# Nanobody variants against ferredoxin

Target, ferredoxin: MAYVITSPCIDVKDGACVDVCPVDCIYEGGRMFYIQPDECIDCGICESICPVAAIYPDDDLPAEEAPFLAANRAYFGAEVTGLGRPGGASGEKHRRDADHPLIAAAPANPDTKAS

Starting nanobody (numbered sequentially, not by an antibody scheme): QVQLQESGGGLVQPGGSLRLSCAASGFTDGIFFMSWVRQAPGEGREWVSSIWVGSSTTYYDDSVKGRFTIARDNVKNTLYLLMDSLKSDDTAVYYCTTLVPGGGRRPYRYVWGQGTQVTVSS

Folding the sequences together gives this model.
């Protein structure tokens, strides 16, 4: 069982979840963070701290966010980053130049305060 | 605004077929994927299928794979769900939904149609 980062994280990337993850399994992509499901210990701290409520357990994921379950796992596969199971996000394990194609296809929101 | 309108539901016998439609109107330029989600009485919402608009890549829940086909007509901005070999446990209200740019602290939000009832009864 693992947690999943979903659509509210796109172009927000708050980062509080990274700071609190006890096993450091949350990885920074270009537009979103991704949770490595095989490293996650199911502690739930990331869900409680996320300011946009983007993080859910995989067995209680809203139905409309179901595509993000596959996206979080596939991000680490050969088709996206090839990171596999990197063993922690510290150091050079981030691929900030890459996103899963689902997230990469999301249009920029011209009304975001960040821009 | 994006607005979604489902149609095509009805009563059908087991083994039968239906085609659901979801017409998208308004500012549809930002639509990059669309999904079907269903809800049976007293149950939670269940994801059925999704399609990427750009590549037309399709995804299905295992329970419907091989029986349902998702398709989109980009000219008409209409999403379809072709349902074959229907079973009684496919009985539900079927919703189409998409993720669009939004305001506030979330840059994206889901838009939902009103749903269309599918009943599979022997």
């Amino acid at each position: 069982m693992a947690y999943v980062i979903t659509s509210p994280c796109i172009d927000v990337k708050d980062g509080a979840c990274v700071d609190v993850c006890p096993v450091d399994c949350i990885y920074e992509g270009g537009r979103m963070f991704y949770i490595q499901p095989d490293e996650c210990i199911d502690c739930g701290i990331c869900e409680s701290i996320c300011p946009v409520a983007a993080i859910y357990p995989d067995d209680d994921l809203p139905a409309e966010e179901a595509p993000f379950l596959a996206a979080n796992r596939a991000y680490f596969g050969a088709e996206v980053t090839g990171l596999g199971r990197p063993g922690g996000a510290s150091g050079e394990k981030h691929r900030r130049d890459a996103d899963h194609p689902l997230i990469a296809a999301a249009p920029a929101n011209p009304d975001t305060k960040a821009s | 605004q994006v607005q979604l309108q489902e149609s095509g539901g009805g009563l059908v016998q087991p083994g039968g077929s239906l085609r659901l439609s979801c017409a998208a109107s308004g500012f549809t330029d930002g639509i990059f994927f669309m999904s079907w989600v269903r809800q049976a009485p007293g149950e939670g919402r269940e994801w059925v299928s999704s399609i990427w608009v750009g590549s037309s890549t399709t995804y299905y829940d295992d329970s419907v794979k091989g029986r349902f086909t998702i398709a989109r007509d980009n000219v008409k901005n209409t999403l379809y769900l072709l349902m074959d070999s229907l079973k009684s446990d496919d009985t539900a209200v079927y919703y189409c939904t998409t993720l669009v740019p939004g305001g506030g602290r979330r840059p994206y939000r889901y838009v939902w149609g009103q749903g269309t009832q599918v009943t599979v009864s022997s």

All structures and binding effects here came from computation, not measurement.

## Candidate 1: F32Y+R106W

F32Y+R106W presumably made the binder inferior to the starting design, the initial template. In CDR1, F32 had rested against target A105, A106 and P107. In CDR3, R106 had touched target P8 and hydrogen-bonded to the backbone of target V52. The variant could not be placed reliably, so neither change could be singled out, and both were dropped.

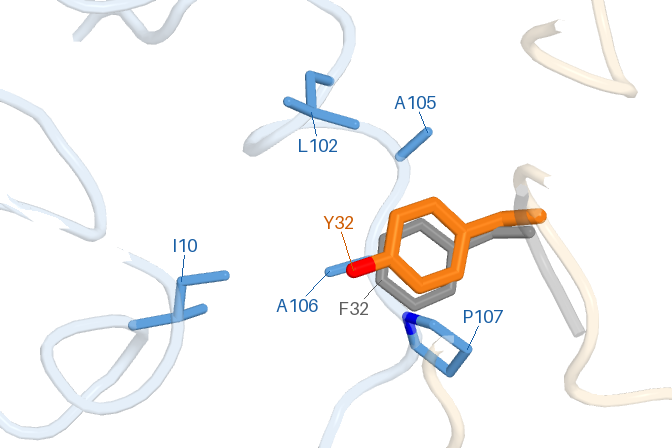
F32Y near target A105, A106 and P107, with the old side chain gray, the new one orange and target residues blue. Here and below, any dashes link polar atoms that lie close in one sampled model; the text counts only contacts that most of the models share.

## Candidate 2: S50I+L99F

With S50I+L99F, predicted binding went down sharply. S50 in CDR2 had only grazed target P67, while L99 in CDR3 had sat against target S7. Both replacements added bulk, so crowding was a plausible cause, but there was no dependable model of the complex to confirm it.

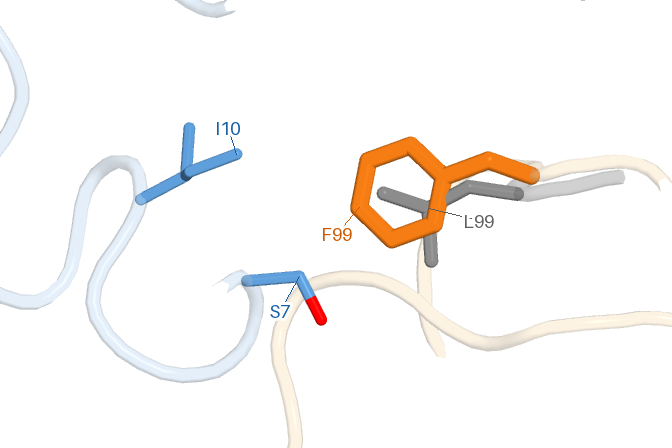
L99F, laid onto the template's pose, beside target S7 and I10.

## Candidate 3: Y110I

Y110I likely gave a far poorer binder than the template. This CDR3 tyrosine had lain across target E64 and E65, hydrogen-bonding to E65 and to the backbone of E64. No convincing binding mode emerged for the variant. Isoleucine lacks both ring and hydroxyl, and probably could not replace those interactions.

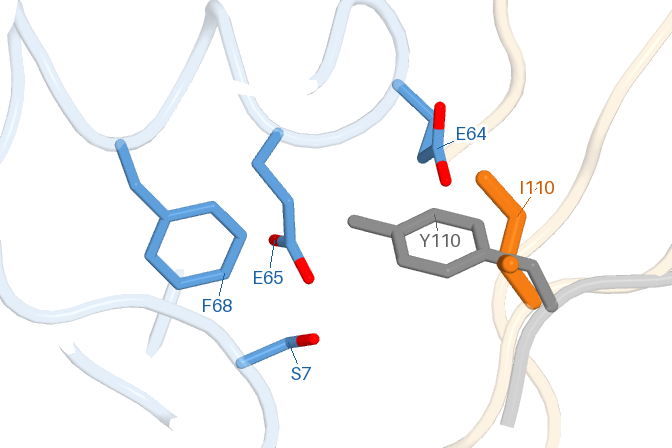
Y110I, overlaid on the template's pose, with target S7, E64, E65 and F68.

## Candidate 4: Y110T

Once Y110T was made, binding was likely to be much poorer, and the variant's placement was again uncertain. Threonine kept a hydroxyl, but on a much shorter side chain. This suggested that the binder needed tyrosine's reach or flat surface to engage target E64 and E65.

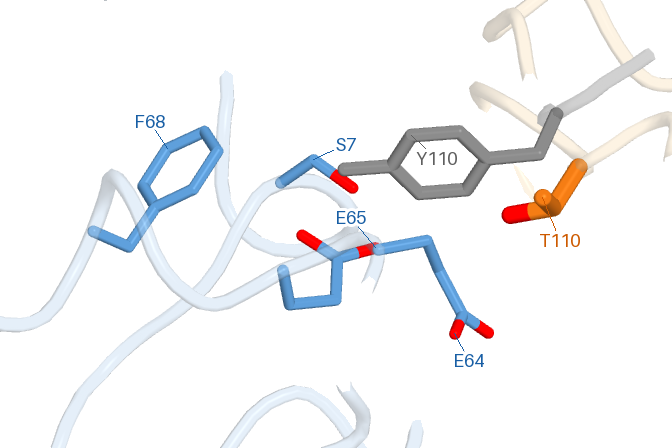
Y110T with target S7, E64, E65 and F68.

## Candidate 5: T97A

T97A presumably left the binder far inferior to the template. T97, at the base of CDR3, had only brushed target E64, so its contacts did not explain the size of the loss. It may have supported the loop's shape, but the variant yielded no trustworthy complex to inspect.

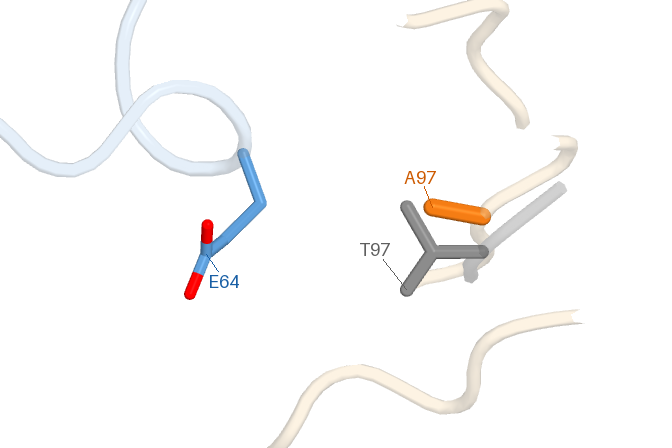
T97A beside target E64.

## Candidate 6: R105W

For R105W, computed binding fell steeply. R105 in CDR3 had donated a hydrogen bond to the backbone of target P51. A rigid, uncharged indole may have been a poor substitute for the flexible arginine, although the variant's position on the target was too uncertain to tell.

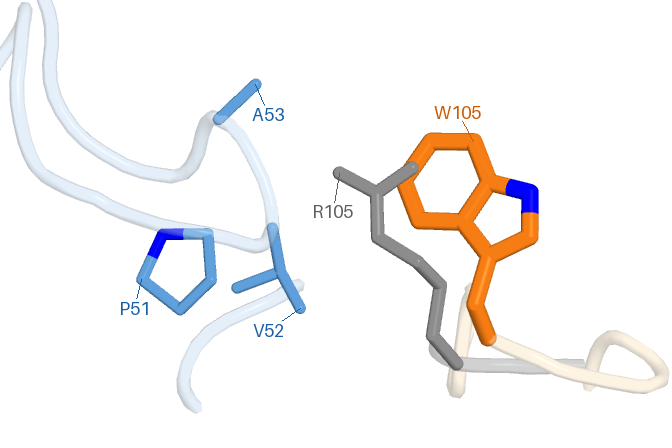
R105W near target P51, V52 and A53.

## Candidate 7: Y108R

Y108R likely produced a better binder, and it became the template. In CDR3, Y108 had contacted target I10, A106 and P107 and hydrogen-bonded to target D11 and R31. Arginine kept the I10 contact and a hydrogen bond to the backbone of target P107, and formed a salt bridge with D11. That pairing apparently outweighed the nearby positive charge of R31.

The surrounding loop adjusted too. Binder P107 gained contacts with target P8 and V52, and binder Y110 with target S7. Meanwhile, binder P101, G102 and R106 lost their interactions with target P107, N109 and P8, respectively.

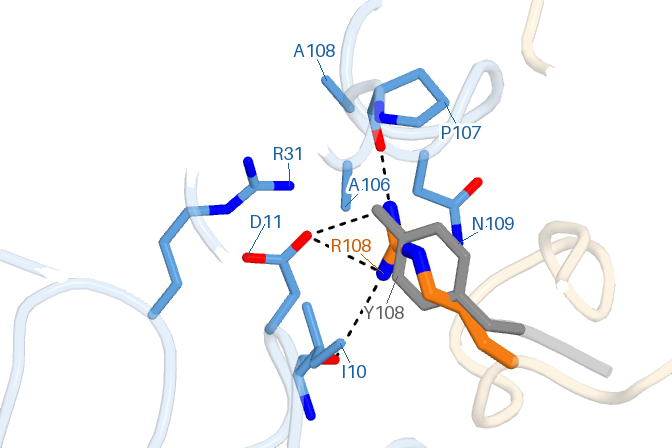
Y108R among target I10, D11, R31 and P107.

## Candidate 8: W52M+P101V

With W52M+P101V, binding was likely to be better, and both changes were carried forward. In CDR2, W52 had touched target H100 and L102, whereas methionine lay against target P101 and L102. In CDR3, valine kept the proline's contact with target P110. A pliable methionine may have suited the target helix, or removing proline may have relaxed the loop, but the effects could not be separated.

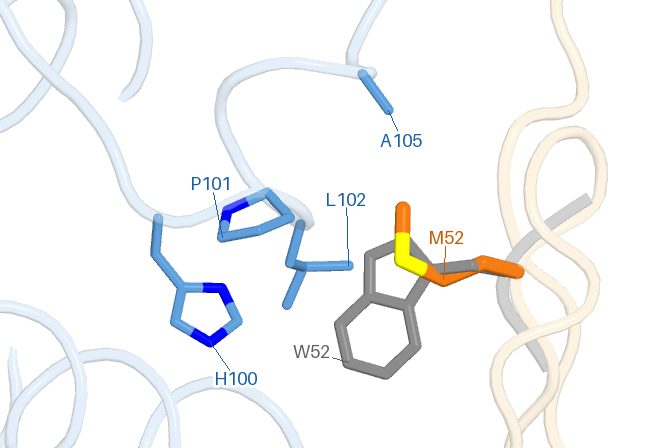
W52M beside target H100, P101, L102 and A105.

## Candidate 9: R108Y

The reversion R108Y presumably made the binder inferior to the new template. Tyrosine still fitted against target I10, A106 and N109, with hydrogen bonds to target R31 and the backbone of target P107. The salt bridge to target D11 was gone, however, which pointed again to the value of that charge pair. R108 stayed.

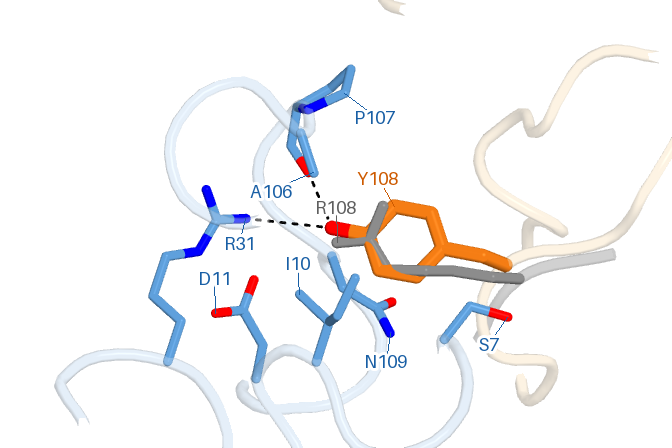
R108Y among target I10, D11, R31, P107 and N109.

## Candidate 10: S50R

On making S50R, predicted binding dropped a long way, and no reliable complex was obtained. The small CDR2 serine had made only marginal contact with target P67. Arginine probably brought too much bulk or a poorly accommodated charge. Limited room would also fit the earlier candidate containing S50I.

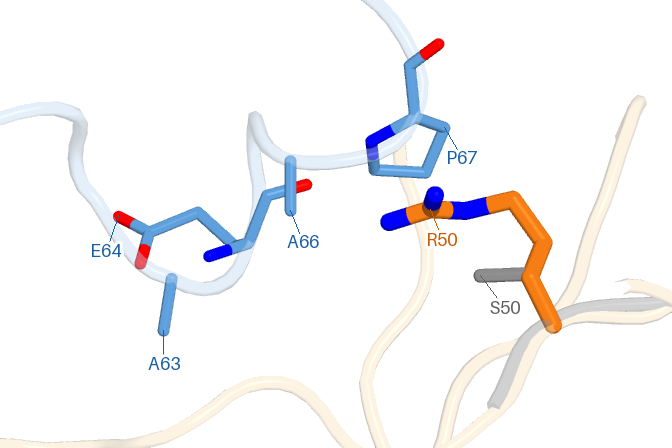
S50R, laid onto the template's pose, near target A63, E64, A66 and P67.

## Candidate 11: M52L+V101W

M52L+V101W was likely on par with the template, which was retained. Leucine covered target P101 and L102 just as methionine had, while tryptophan moved the CDR3 contact from target P110 to N109. Both positions seemed to tolerate other hydrophobic side chains, unless opposing effects had canceled.

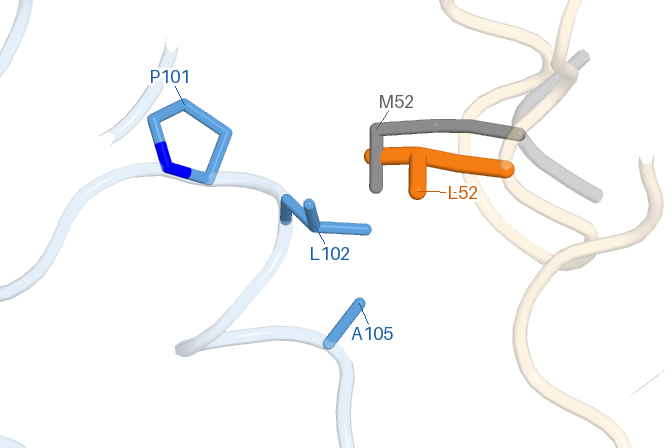
M52L beside target P101, L102 and A105.

## Candidate 12: R108Y+Y110F

With R108Y+Y110F, binding was expected to be poorer. Y108 hydrogen-bonded to target D11 but could not form the salt bridge. F110 still lay against target E64 and E65, without tyrosine's hydrogen bonds. New contacts from binder L99, V101 and P107 to target F68, N109 and V12, respectively, evidently did not compensate. The loss was milder than with Y110I or Y110T on the starting template, hinting that the ring itself mattered.

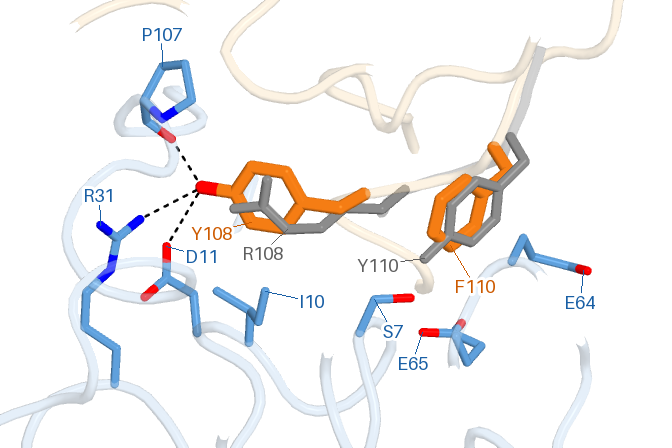
R108Y+Y110F with target I10, D11, R31, E64 and E65.

## Candidate 13: R106S

R106S presumably left the binder level with the template, and it was not adopted. By this stage R106 had no persistent contact with the target, and serine made none either. This CDR3 side chain seemed to contribute little here.

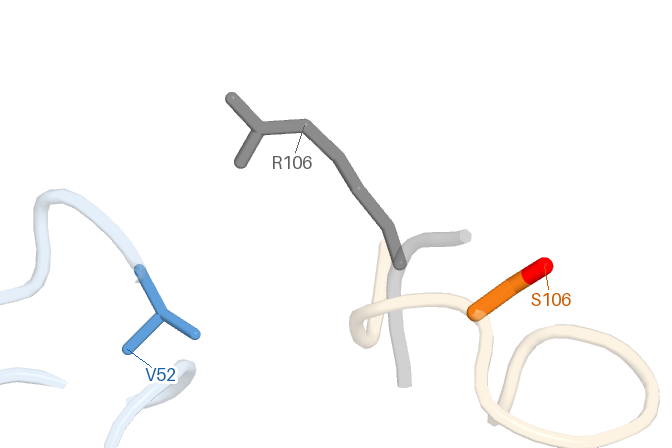
R106S with target V52.

## Candidate 14: F33Y

For F33Y, modelled binding went down. The CDR1 ring kept its contact with target L102 and also reached target P67, so lost contacts were not the explanation. One possibility was that the hydroxyl gave up water between these nonpolar residues without finding a hydrogen-bond partner.

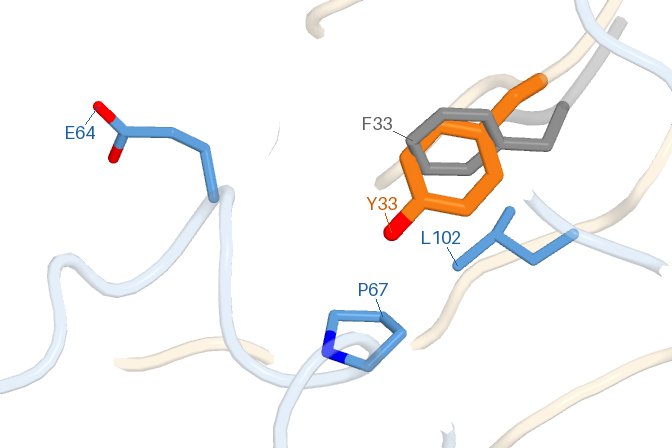
F33Y near target E64, P67 and L102.

## Candidate 15: G30N

G30N likely gave a binder comparable to the template, so glycine stayed. In CDR1, G30 had just skimmed target P107, and asparagine made fuller contact with it. A polar side chain against that proline apparently added little.

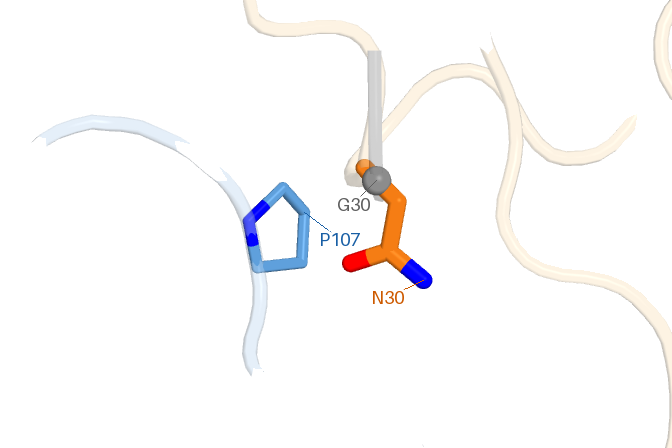
G30N beside target P107.

## Candidate 16: V101L

Once V101L was made, binding was likely to be better, and this candidate became the template. Valine had touched target P110, whereas leucine settled against target N109. Its extra reach may have improved the fit of CDR3. Tryptophan had also reached N109, alongside M52L, without a net gain, so shape perhaps mattered as well.

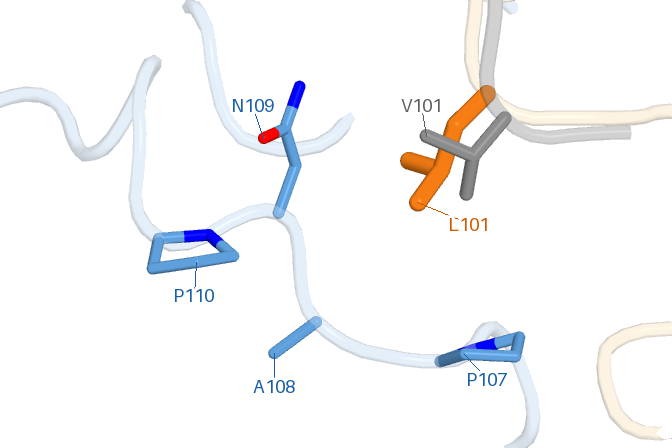
V101L near target P107, A108, N109 and P110.

## Candidate 17: F32N+R108Y

F32N+R108Y presumably made the binder far inferior to the template, and its placement was unresolved. F32 had covered target L102, A105, A106 and P107, a nonpolar patch ill suited to asparagine, and R108 had paired with target D11. R108Y alone had cost less on an earlier template, suggesting that losing the CDR1 ring added to the damage.

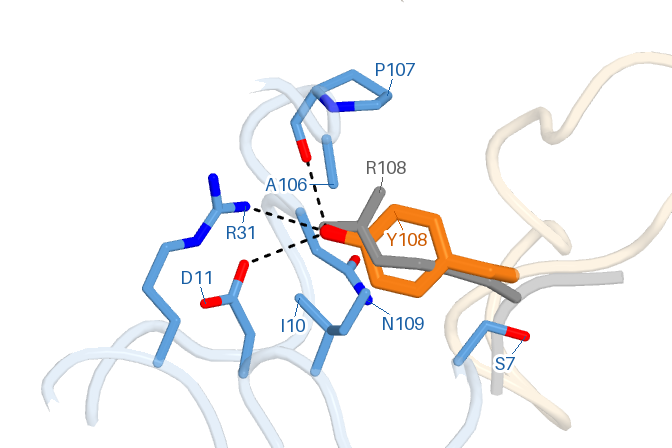
R108Y with target I10, D11, R31, A106 and P107.

## What this target wants from a binder

The best design was candidate 16, carrying W52M+P101L+Y108R relative to the start, and it was predicted to bind far better than the starting nanobody.

Its sequence: QVQLQESGGGLVQPGGSLRLSCAASGFTDGIFFMSWVRQAPGEGREWVSSIMVGSSTTYYDDSVKGRFTIARDNVKNTLYLLMDSLKSDDTAVYYCTTLVLGGGRRPRRYVWGQGTQVTVSS

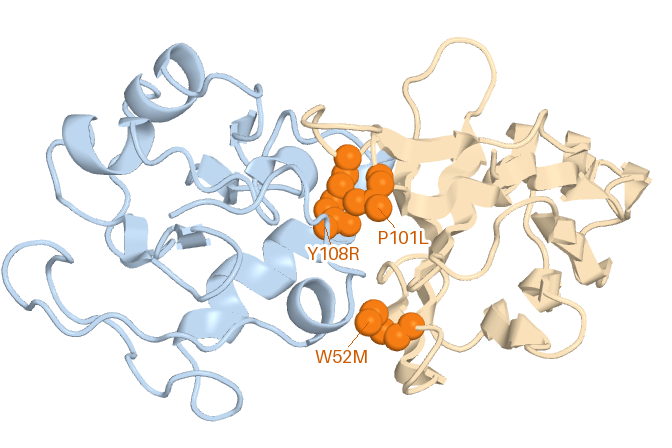
The whole final complex, with the target pale blue, the binder pale orange and the side chains of W52M+P101L+Y108R as orange spheres.

The predictions favored a CDR3 with arginine at 108 to pair with target D11, and tyrosine at 110 to lie across and hydrogen-bond with target E64 and E65. They also favored nonpolar cover around target L102, supplied by binder F32, F33 and methionine or perhaps leucine at 52. Leucine was preferred at binder position 101, against target N109. Framework V37, W47 and W112 contacted the target helix spanning A63 to P67, but were never varied.

The predictions argued against bulk at binder position 50, small nonaromatic residues at 110, an added hydroxyl at 33, and the changes T97A and R105W. Replacing binder F32 or L99 also looked risky, though each was changed only in combination. Binder positions 30 and 106 tolerated G30N and R106S, with no predicted gain.